Side chains at the interface of a minibinder and a helix-turn-helix protein

The starting design is a helical minibinder of 66 residues, set against a helix-turn-helix DNA-binding domain protein. However plausible they look, the structures and binding effects described here are predictions, not measurements.

Target sequence: MSTNQAGGISTADTEIGSRIANALIVKGTNMRALSDKTGISYPTLRRSLSGGRSLTIREIGNIAGVLEVPAAVLLPPSLTEVTQ

Starting design: QRFSKGVKQAMFPLFRKAFILKGGPDRDFRPFFNAYVDRLESTPGPVDRVLDMTLAELKQAILDEL

Folding the sequences together gives this model.
């Protein structure tokens, strides 16, 4: 039985979504405004922020730019953090 | 075609982590990153290919490059 949630990494995708949601709160904006400014449809964006769809690099860059945050703060620390 | 500033900001720490974990000295990373980006931007195609990757796909592509 195939599903349309192909290729998602649920833990990393969920954390990216959580970080984007937090950035929306911190910047005093919302998913509607983000959808309008990035061109990502509202249903697609909602699915992505819930971890149900893996965002592309293009989308992450656009989201970070619109929110005026460094793109690295949207990434899980496990992907960017160097440990000894 | 070129990467936007935002995309480079996302790529930089991912590449830096991989580079250091593979034993590269941190002082050598920025020249390595700049050369890699310049190479991708030198012909049509590679930039769009990276932009359409997910983070998982990009991580693997970085590891394959190193």
């Amino acid at each position: 039985m195939s599903t349309n949630q192909a290729g998602g990494i649920s833990t990393a995708d969920t954390e990216i979504g959580s970080r984007i949601a937090n950035a929306l709160i911190v910047k005093g904006t919302n998913m509607r405004a983000l959808s309008d400014k990035t061109g990502i449809s509202y249903p697609t964006l909602r699915r992505s922020l819930s971890g149900g769809r893996s965002l592309t690099i293009r989308e992450i860059g656009n989201i970070a730019g619109v929110l005026e945050v460094p793109a690295a703060v949207l990434l899980p620390p496990s992907l960017t953090e160097v440990t000894q | 075609q070129r990467f936007s500033k935002g995309v480079k900001q996302a790529m930089f720490p991912l590449f830096r982590k991989a580079f250091i974990l593979k034993g590269g000295p941190d002082r050598d990373f920025r020249p390595f990153f700049n050369a890699y980006v310049d190479r991708l931007e030198s012909t049509p195609g590679p930039v769009d290919r990276v932009l359409d990757m997910t983070l998982a796909e990009l991580k693997q592509a970085i590891l394959d490059e190193l």

Along the binder's first helix, Val7 meets target Ile57, Leu14 lies against target Leu75 and Leu79, and Pro13, Lys17 and Ile20 follow the target's tail. From the third helix, Asp48 and Asp52 form salt bridges with target Arg58, beside backbone hydrogen bonds from binder Leu51 and Met53. The fourth helix brings Leu55 and Leu58 to target Ile57. Each variant is built on the best design so far, the incumbent, and compared with it.

Problem: Binder Val50 grazes target Ile57, and binder Thr54, in a loop, rests on target Ser54. What happens with alanine in place of Val50 and serine in place of Thr54?

Solution: The variant is predicted to bind far worse and is dropped. Ala50 still grazes Ile57, while the serine only brushes target residues 54 to 57. Trimming both side chains may loosen local packing, though this pair cannot apportion the blame.

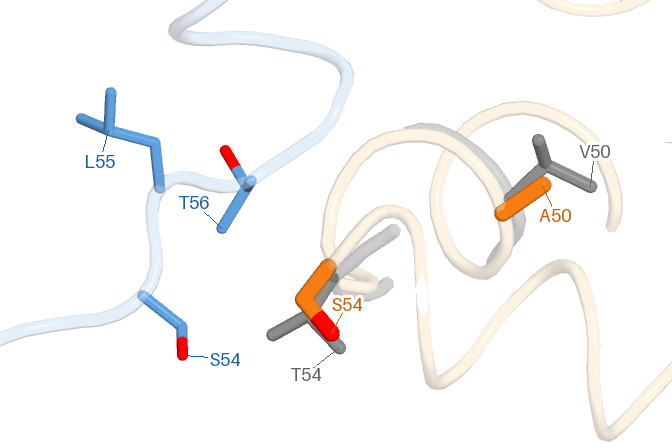
Serine for Thr54 and alanine for Val50, with old side chains gray, new ones orange, and target Ser54, Leu55 and Thr56 blue. In every panel, a dashed line is a polar contact in that particular model; the discussion ignores those that don't recur across predictions.

Problem: Binder Leu51 leans on target Arg58 and makes backbone hydrogen bonds with it and Ile57. What about phenylalanine in place of Leu51, again with serine in place of Thr54 beside target Ser54?

Solution: This pair also comes out far behind in the prediction. Phe51 keeps its Arg58 contacts but loses the bond to Ile57, the serine makes only light contact, and binder Asp48 loses its salt bridge. The rigid ring may fit poorly here.

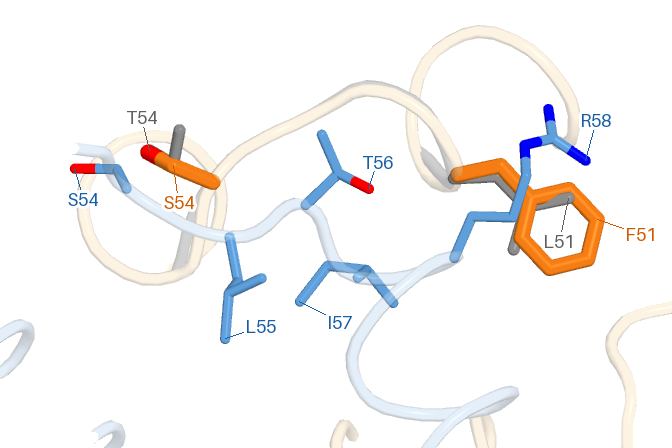
Phenylalanine for Leu51 and serine for Thr54, with target Ser54 through Arg58.

Problem: Binder Gly6 skims target Gly61 and Ala71, while binder Leu55 nestles among target Ile16, Ile57, Ile60, Leu75 and Leu79. How do glutamate in place of Gly6 and alanine in place of Leu55 fare?

Solution: Together they are predicted to stabilize the complex, and both enter the incumbent. Glu6 lies along target Gly61, Ala64 and Gly65, whereas Ala55 hardly reaches the hydrophobic patch. Binder Gln9 gains contact with target Pro70 and a hydrogen bond to the Ala71 backbone, and binder Lys59 meets target Leu79. Glutamate covers more surface and favors a helix more than glycine does, which could explain the gain, but neither substitution is isolated.

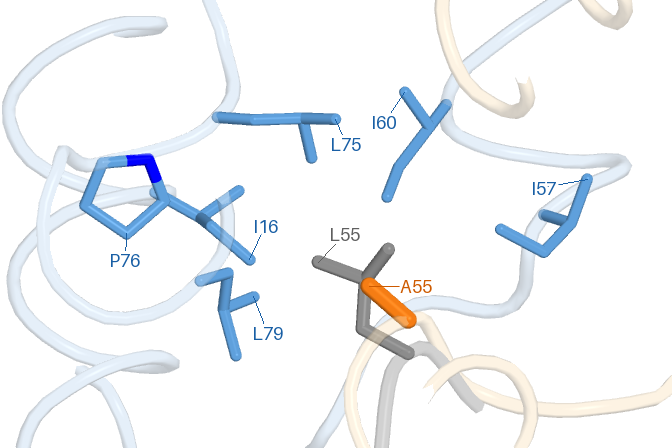
Alanine for Leu55, with target Ile16, Ile57, Ile60, Leu75 and Leu79.

Problem: Binder Leu14 sits against target Leu75 and Leu79. What does arginine in place of Leu14 do?

Solution: It is predicted to destabilize the complex greatly. Arg14 hydrogen bonds to the backbone of target Leu75 and Pro76 but gives up Leu79, and binder Glu6 loses its contacts. Small gains elsewhere apparently cannot repay the cost of putting a charge among hydrophobic side chains.

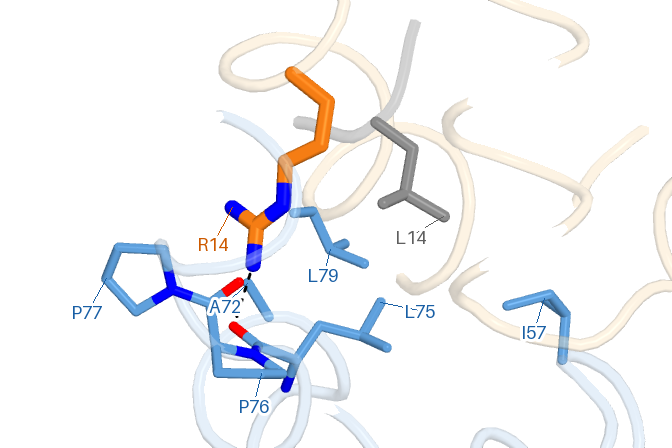
Arginine for Leu14, with target Leu75, Pro76 and Leu79.

Problem: Binder Glu6 covers target Gly61, Ala64 and Gly65, and binder Pro13 touches target Ala72 and Thr80. What follows from histidine in place of Glu6 and threonine in place of Pro13?

Solution: The combination is expected to hurt badly. Both new residues keep the same neighbors, but binder Gln9 and Lys17 lose their hydrogen bonds to the target backbone, while Leu51 and Lys59 gain others. The first helix may have shifted, through either substitution or both.

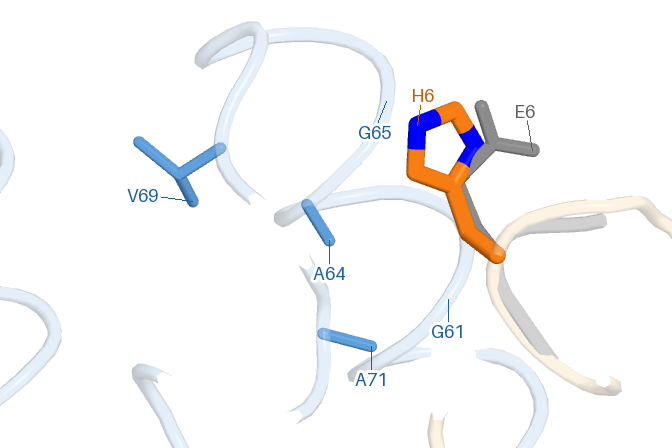
Histidine for Glu6, with target Gly61, Ala64 and Gly65.

Problem: In the incumbent, Leu51 lies against target Arg58 and bonds to its backbone. What does phenylalanine in place of Leu51 do alone?

Solution: The substitution is computed to be highly unfavorable. Phe51 retains those contacts, but the Asp48 salt bridge disappears, binder Glu6 leaves target Ala64, and binder Gln9 leaves target Pro70. Such scattered losses suggest that the bulky ring disturbs how the binder is seated.

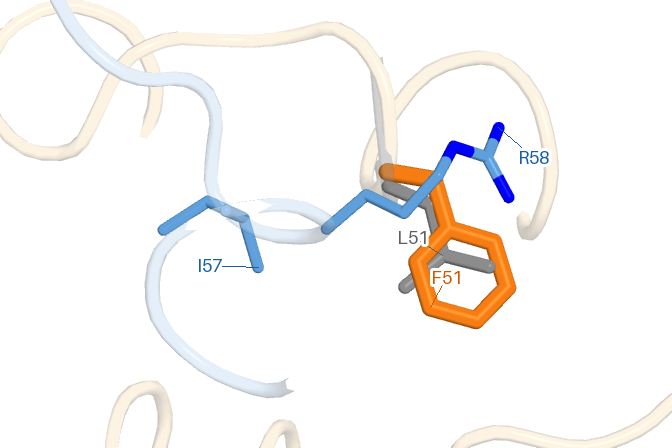
Phenylalanine for Leu51, with target Ile57 and Arg58.

Problem: Binder Leu21, late in the first helix, just reaches target Val82. Does isoleucine in place of Leu21 matter?

Solution: Predicted binding is about the same, so the incumbent stays. Ile21 has no lasting contact with the target, and binder Gln9 slips off target Pro70. Position 21 seems too peripheral to contribute much.

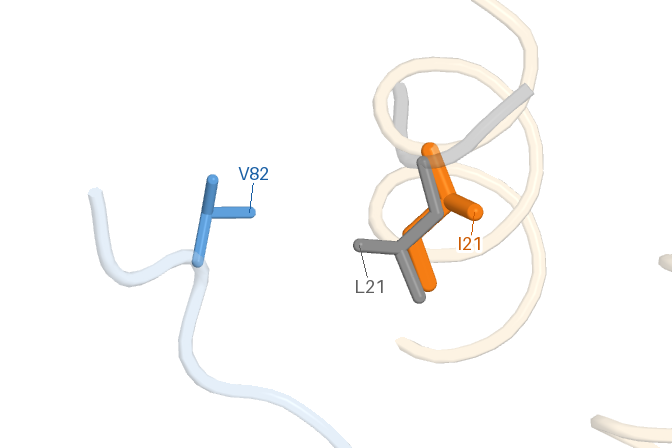
Isoleucine for Leu21, with target Val82.

Problem: Binder Lys17 stretches along target Leu79 to Val82 and hydrogen bonds to the backbone of Ser78 and Glu81. What comes of phenylalanine in place of Lys17?

Solution: The variant comes out level in the prediction, and lysine is retained. Phe17 cannot make those hydrogen bonds but still covers Thr80, Glu81 and Val82. Perhaps covering the tail matters more than bonds for which water can compete.

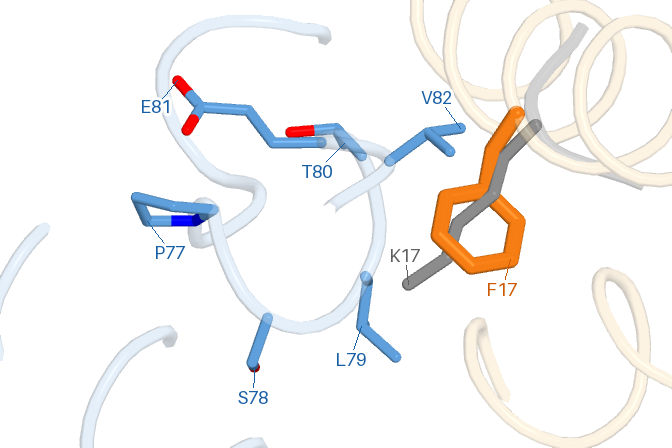
Phenylalanine for Lys17, with target Pro77 through Val82.

Problem: Binder Ile20 touches target Val82, and binder Leu51 adjoins target Arg58. What about leucine in place of Ile20 and lysine in place of Leu51?

Solution: The pair is computed to be roughly neutral and is not kept. Leu20 still meets Val82. Lys51 keeps the Arg58 contacts despite their like charges and adds a backbone bond to target Ile57, while the Asp48 salt bridge and Glu6's contact with target Ala64 are lost. Losing that bridge is therefore unlikely to explain phenylalanine's result by itself; a flexible chain may fit where a ring does not.

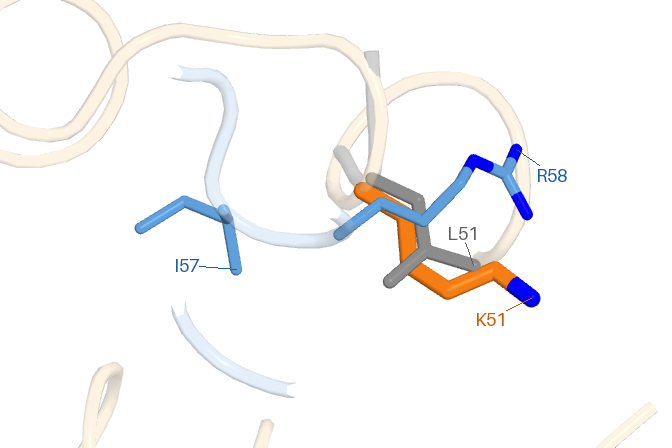
Lysine for Leu51, with target Ile57 and Arg58.

Problem: Binder Ala55 lightly touches the hydrophobic patch, and binder Lys59 rests on target Leu79. How does the design respond to leucine in place of Ala55 and glutamine in place of Lys59?

Solution: It is predicted to bind about as well, leaving the incumbent unchanged. Leu55 fills the patch again, but Gln59 scarcely reaches Leu79, and binder Leu14 loses target Leu75. Gains and losses may cancel, or size at position 55 may matter little.

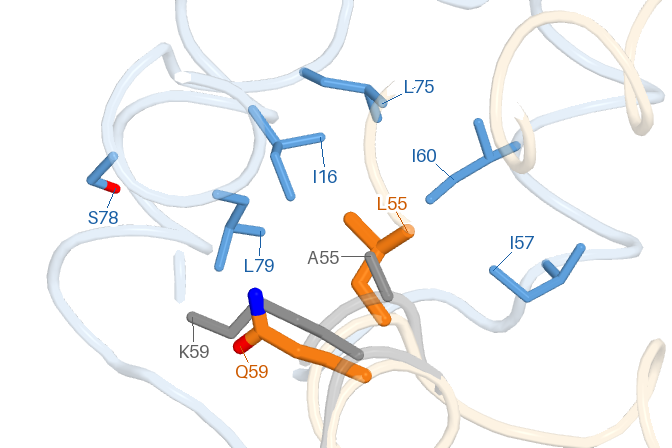
Leucine for Ala55 and glutamine for Lys59, with target Ile16, Ile57, Ile60, Leu75 and Leu79.

Problem: Binder Ala55 faces target Leu55, Ile57, Ile60, Leu75 and Leu79, touching them only faintly. What is the effect of aspartate in place of Ala55?

Solution: This is expected to hurt, and alanine stays. Asp55 contacts Leu79 but sits close to target Asp13. Repulsion between the acids, along with the cost of stripping water from a carboxylate in nonpolar surroundings, is the likely reason.

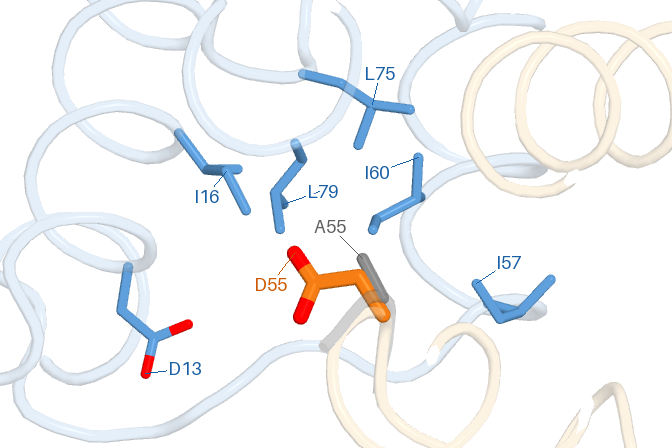
Aspartate for Ala55, with target Asp13, Ile16, Ile57, Ile60, Leu75 and Leu79.

Problem: Binder Lys59, in the fourth helix, lies against target Leu79. What happens with leucine in place of Lys59?

Solution: The variant is predicted to bind better and becomes the incumbent. Leu59 has the same partner, so the gain probably comes from the kind of contact: a wholly nonpolar side chain suits a target leucine better than one ending in a charge.

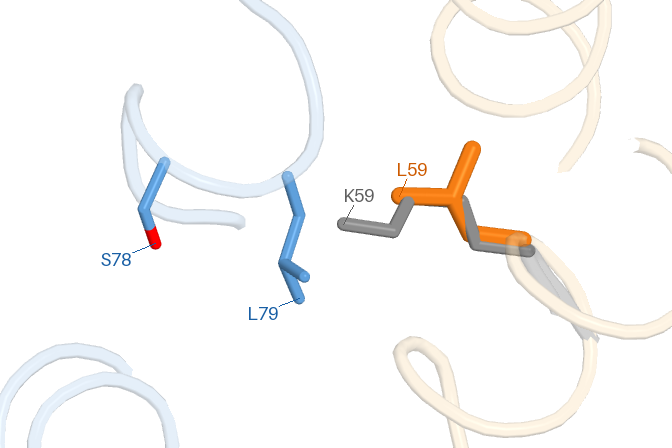
Leucine for Lys59, with target Ser78 and Leu79.

Problem: Binder Thr54 still rests on target Ser54. What does serine in place of Thr54 do by itself?

Solution: Little changes in the prediction, and threonine stays. The serine brushes target residues 54 to 57, so threonine's methyl group appears dispensable. That points to Ala50 and Phe51 as the liabilities in the earlier pairs, although those were built on a different incumbent.

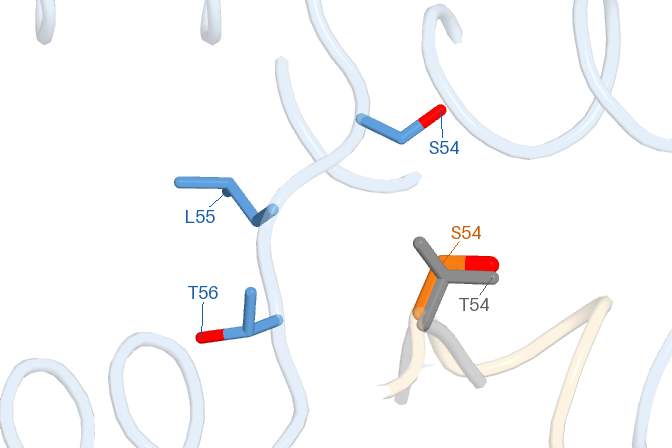
Serine for Thr54, with target Ser54, Leu55 and Thr56.

Problem: Binder Pro13 meets target Ala72 and Thr80, while binder Glu57 has no regular partner on the target. How do asparagine in place of Pro13 and histidine in place of Glu57 fare?

Solution: They come out behind in the prediction. Asn13 keeps Thr80 but loses Ala72, and binder Gln9 no longer lies snugly against target Ala71. Proline's compact, nonpolar ring may suit this spot, though an effect of His57 cannot be excluded.

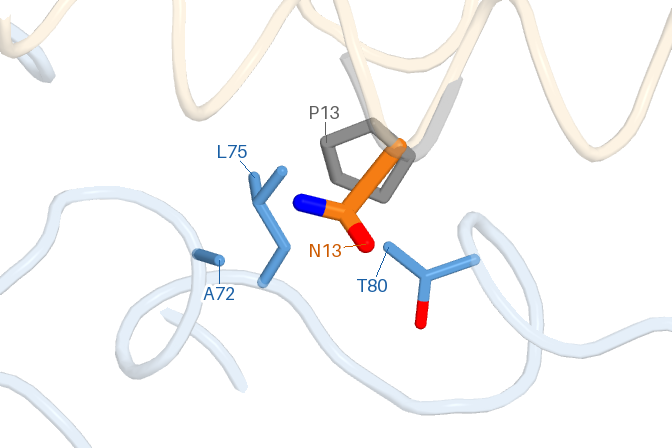
Asparagine for Pro13, with target Ala72, Leu75 and Thr80.

Problem: Binder Val7 contacts target Ile57, and binder Ala10 skims target Ile60, Ala71, Ala72 and Leu75. What results from tryptophan in place of Val7 and tyrosine in place of Ala10?

Solution: The pair is predicted to destabilize the complex severely. Both rings touch Ile57, and Tyr10 also hydrogen bonds to its backbone and meets Ala71 and Ala72. Binder Glu6, however, loses its hold on the target helix. The added bulk probably props this end of the binder away.

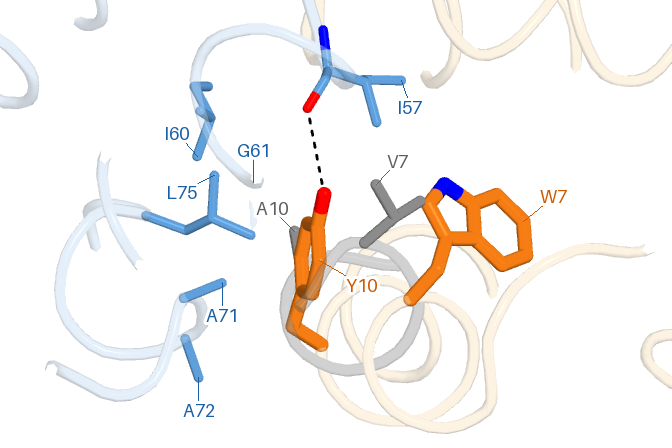
Tryptophan for Val7 and tyrosine for Ala10, with target Ile57, Ile60, Ala71 and Ala72.

Problem: Binder Gln9 lies over target Pro70 and Ala71 and hydrogen bonds to the Ala71 backbone. What does valine in place of Gln9 change?

Solution: The substitution is expected neither to help nor to hurt, so glutamine remains. Val9 touches target Pro70, Ala71 and Ala72 without the hydrogen bond, and binder Glu6 loses target Ala64. Extra nonpolar contact may offset those losses.

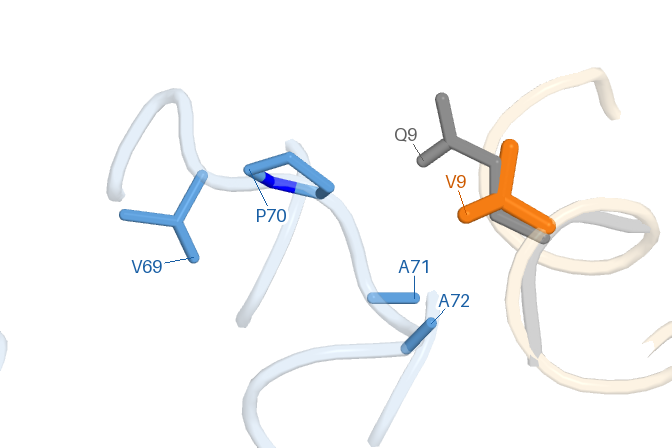
Valine for Gln9, with target Val69 through Ala72.

The best design overall carries glutamate in place of Gly6, alanine in place of Leu55 and leucine in place of Lys59. It is predicted to bind far better than the start, with a confidently modelled interface.

Final design: QRFSKEVKQAMFPLFRKAFILKGGPDRDFRPFFNAYVDRLESTPGPVDRVLDMTAAELLQAILDEL

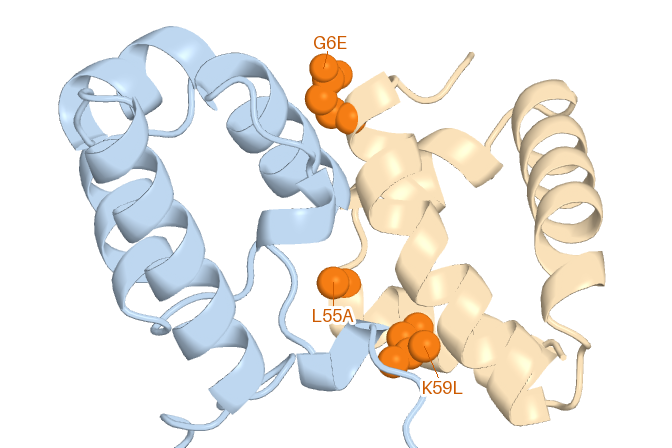
The final complex, with the target pale blue, the binder pale orange and the side chains that differ from the start as orange spheres.

Against this target, the predictions favor aliphatic side chains over the hydrophobic surface around Ile57, Leu75 and Leu79. Binder Leu14 and Leu59 have the clearest support, with Val7 and Leu58 also in contact. Glutamate at binder position 6 is favored, at least in company with alanine or leucine at 55. Valine at 50 and proline at 13 seem worth keeping, though both are changed only in pairs. Binder position 17 can cover the target's tail with lysine or phenylalanine, and near target Arg58 the favored arrangement combines backbone hydrogen bonds, Asp52's salt bridge and a nonaromatic residue at binder position 51.

The predictions argue against arginine at binder position 14, aspartate at 55, phenylalanine at 51, and large rings at 7 and 10 together. A new hydrogen bond appears to be a poor trade when the side chain that makes it unseats the binder's first helix.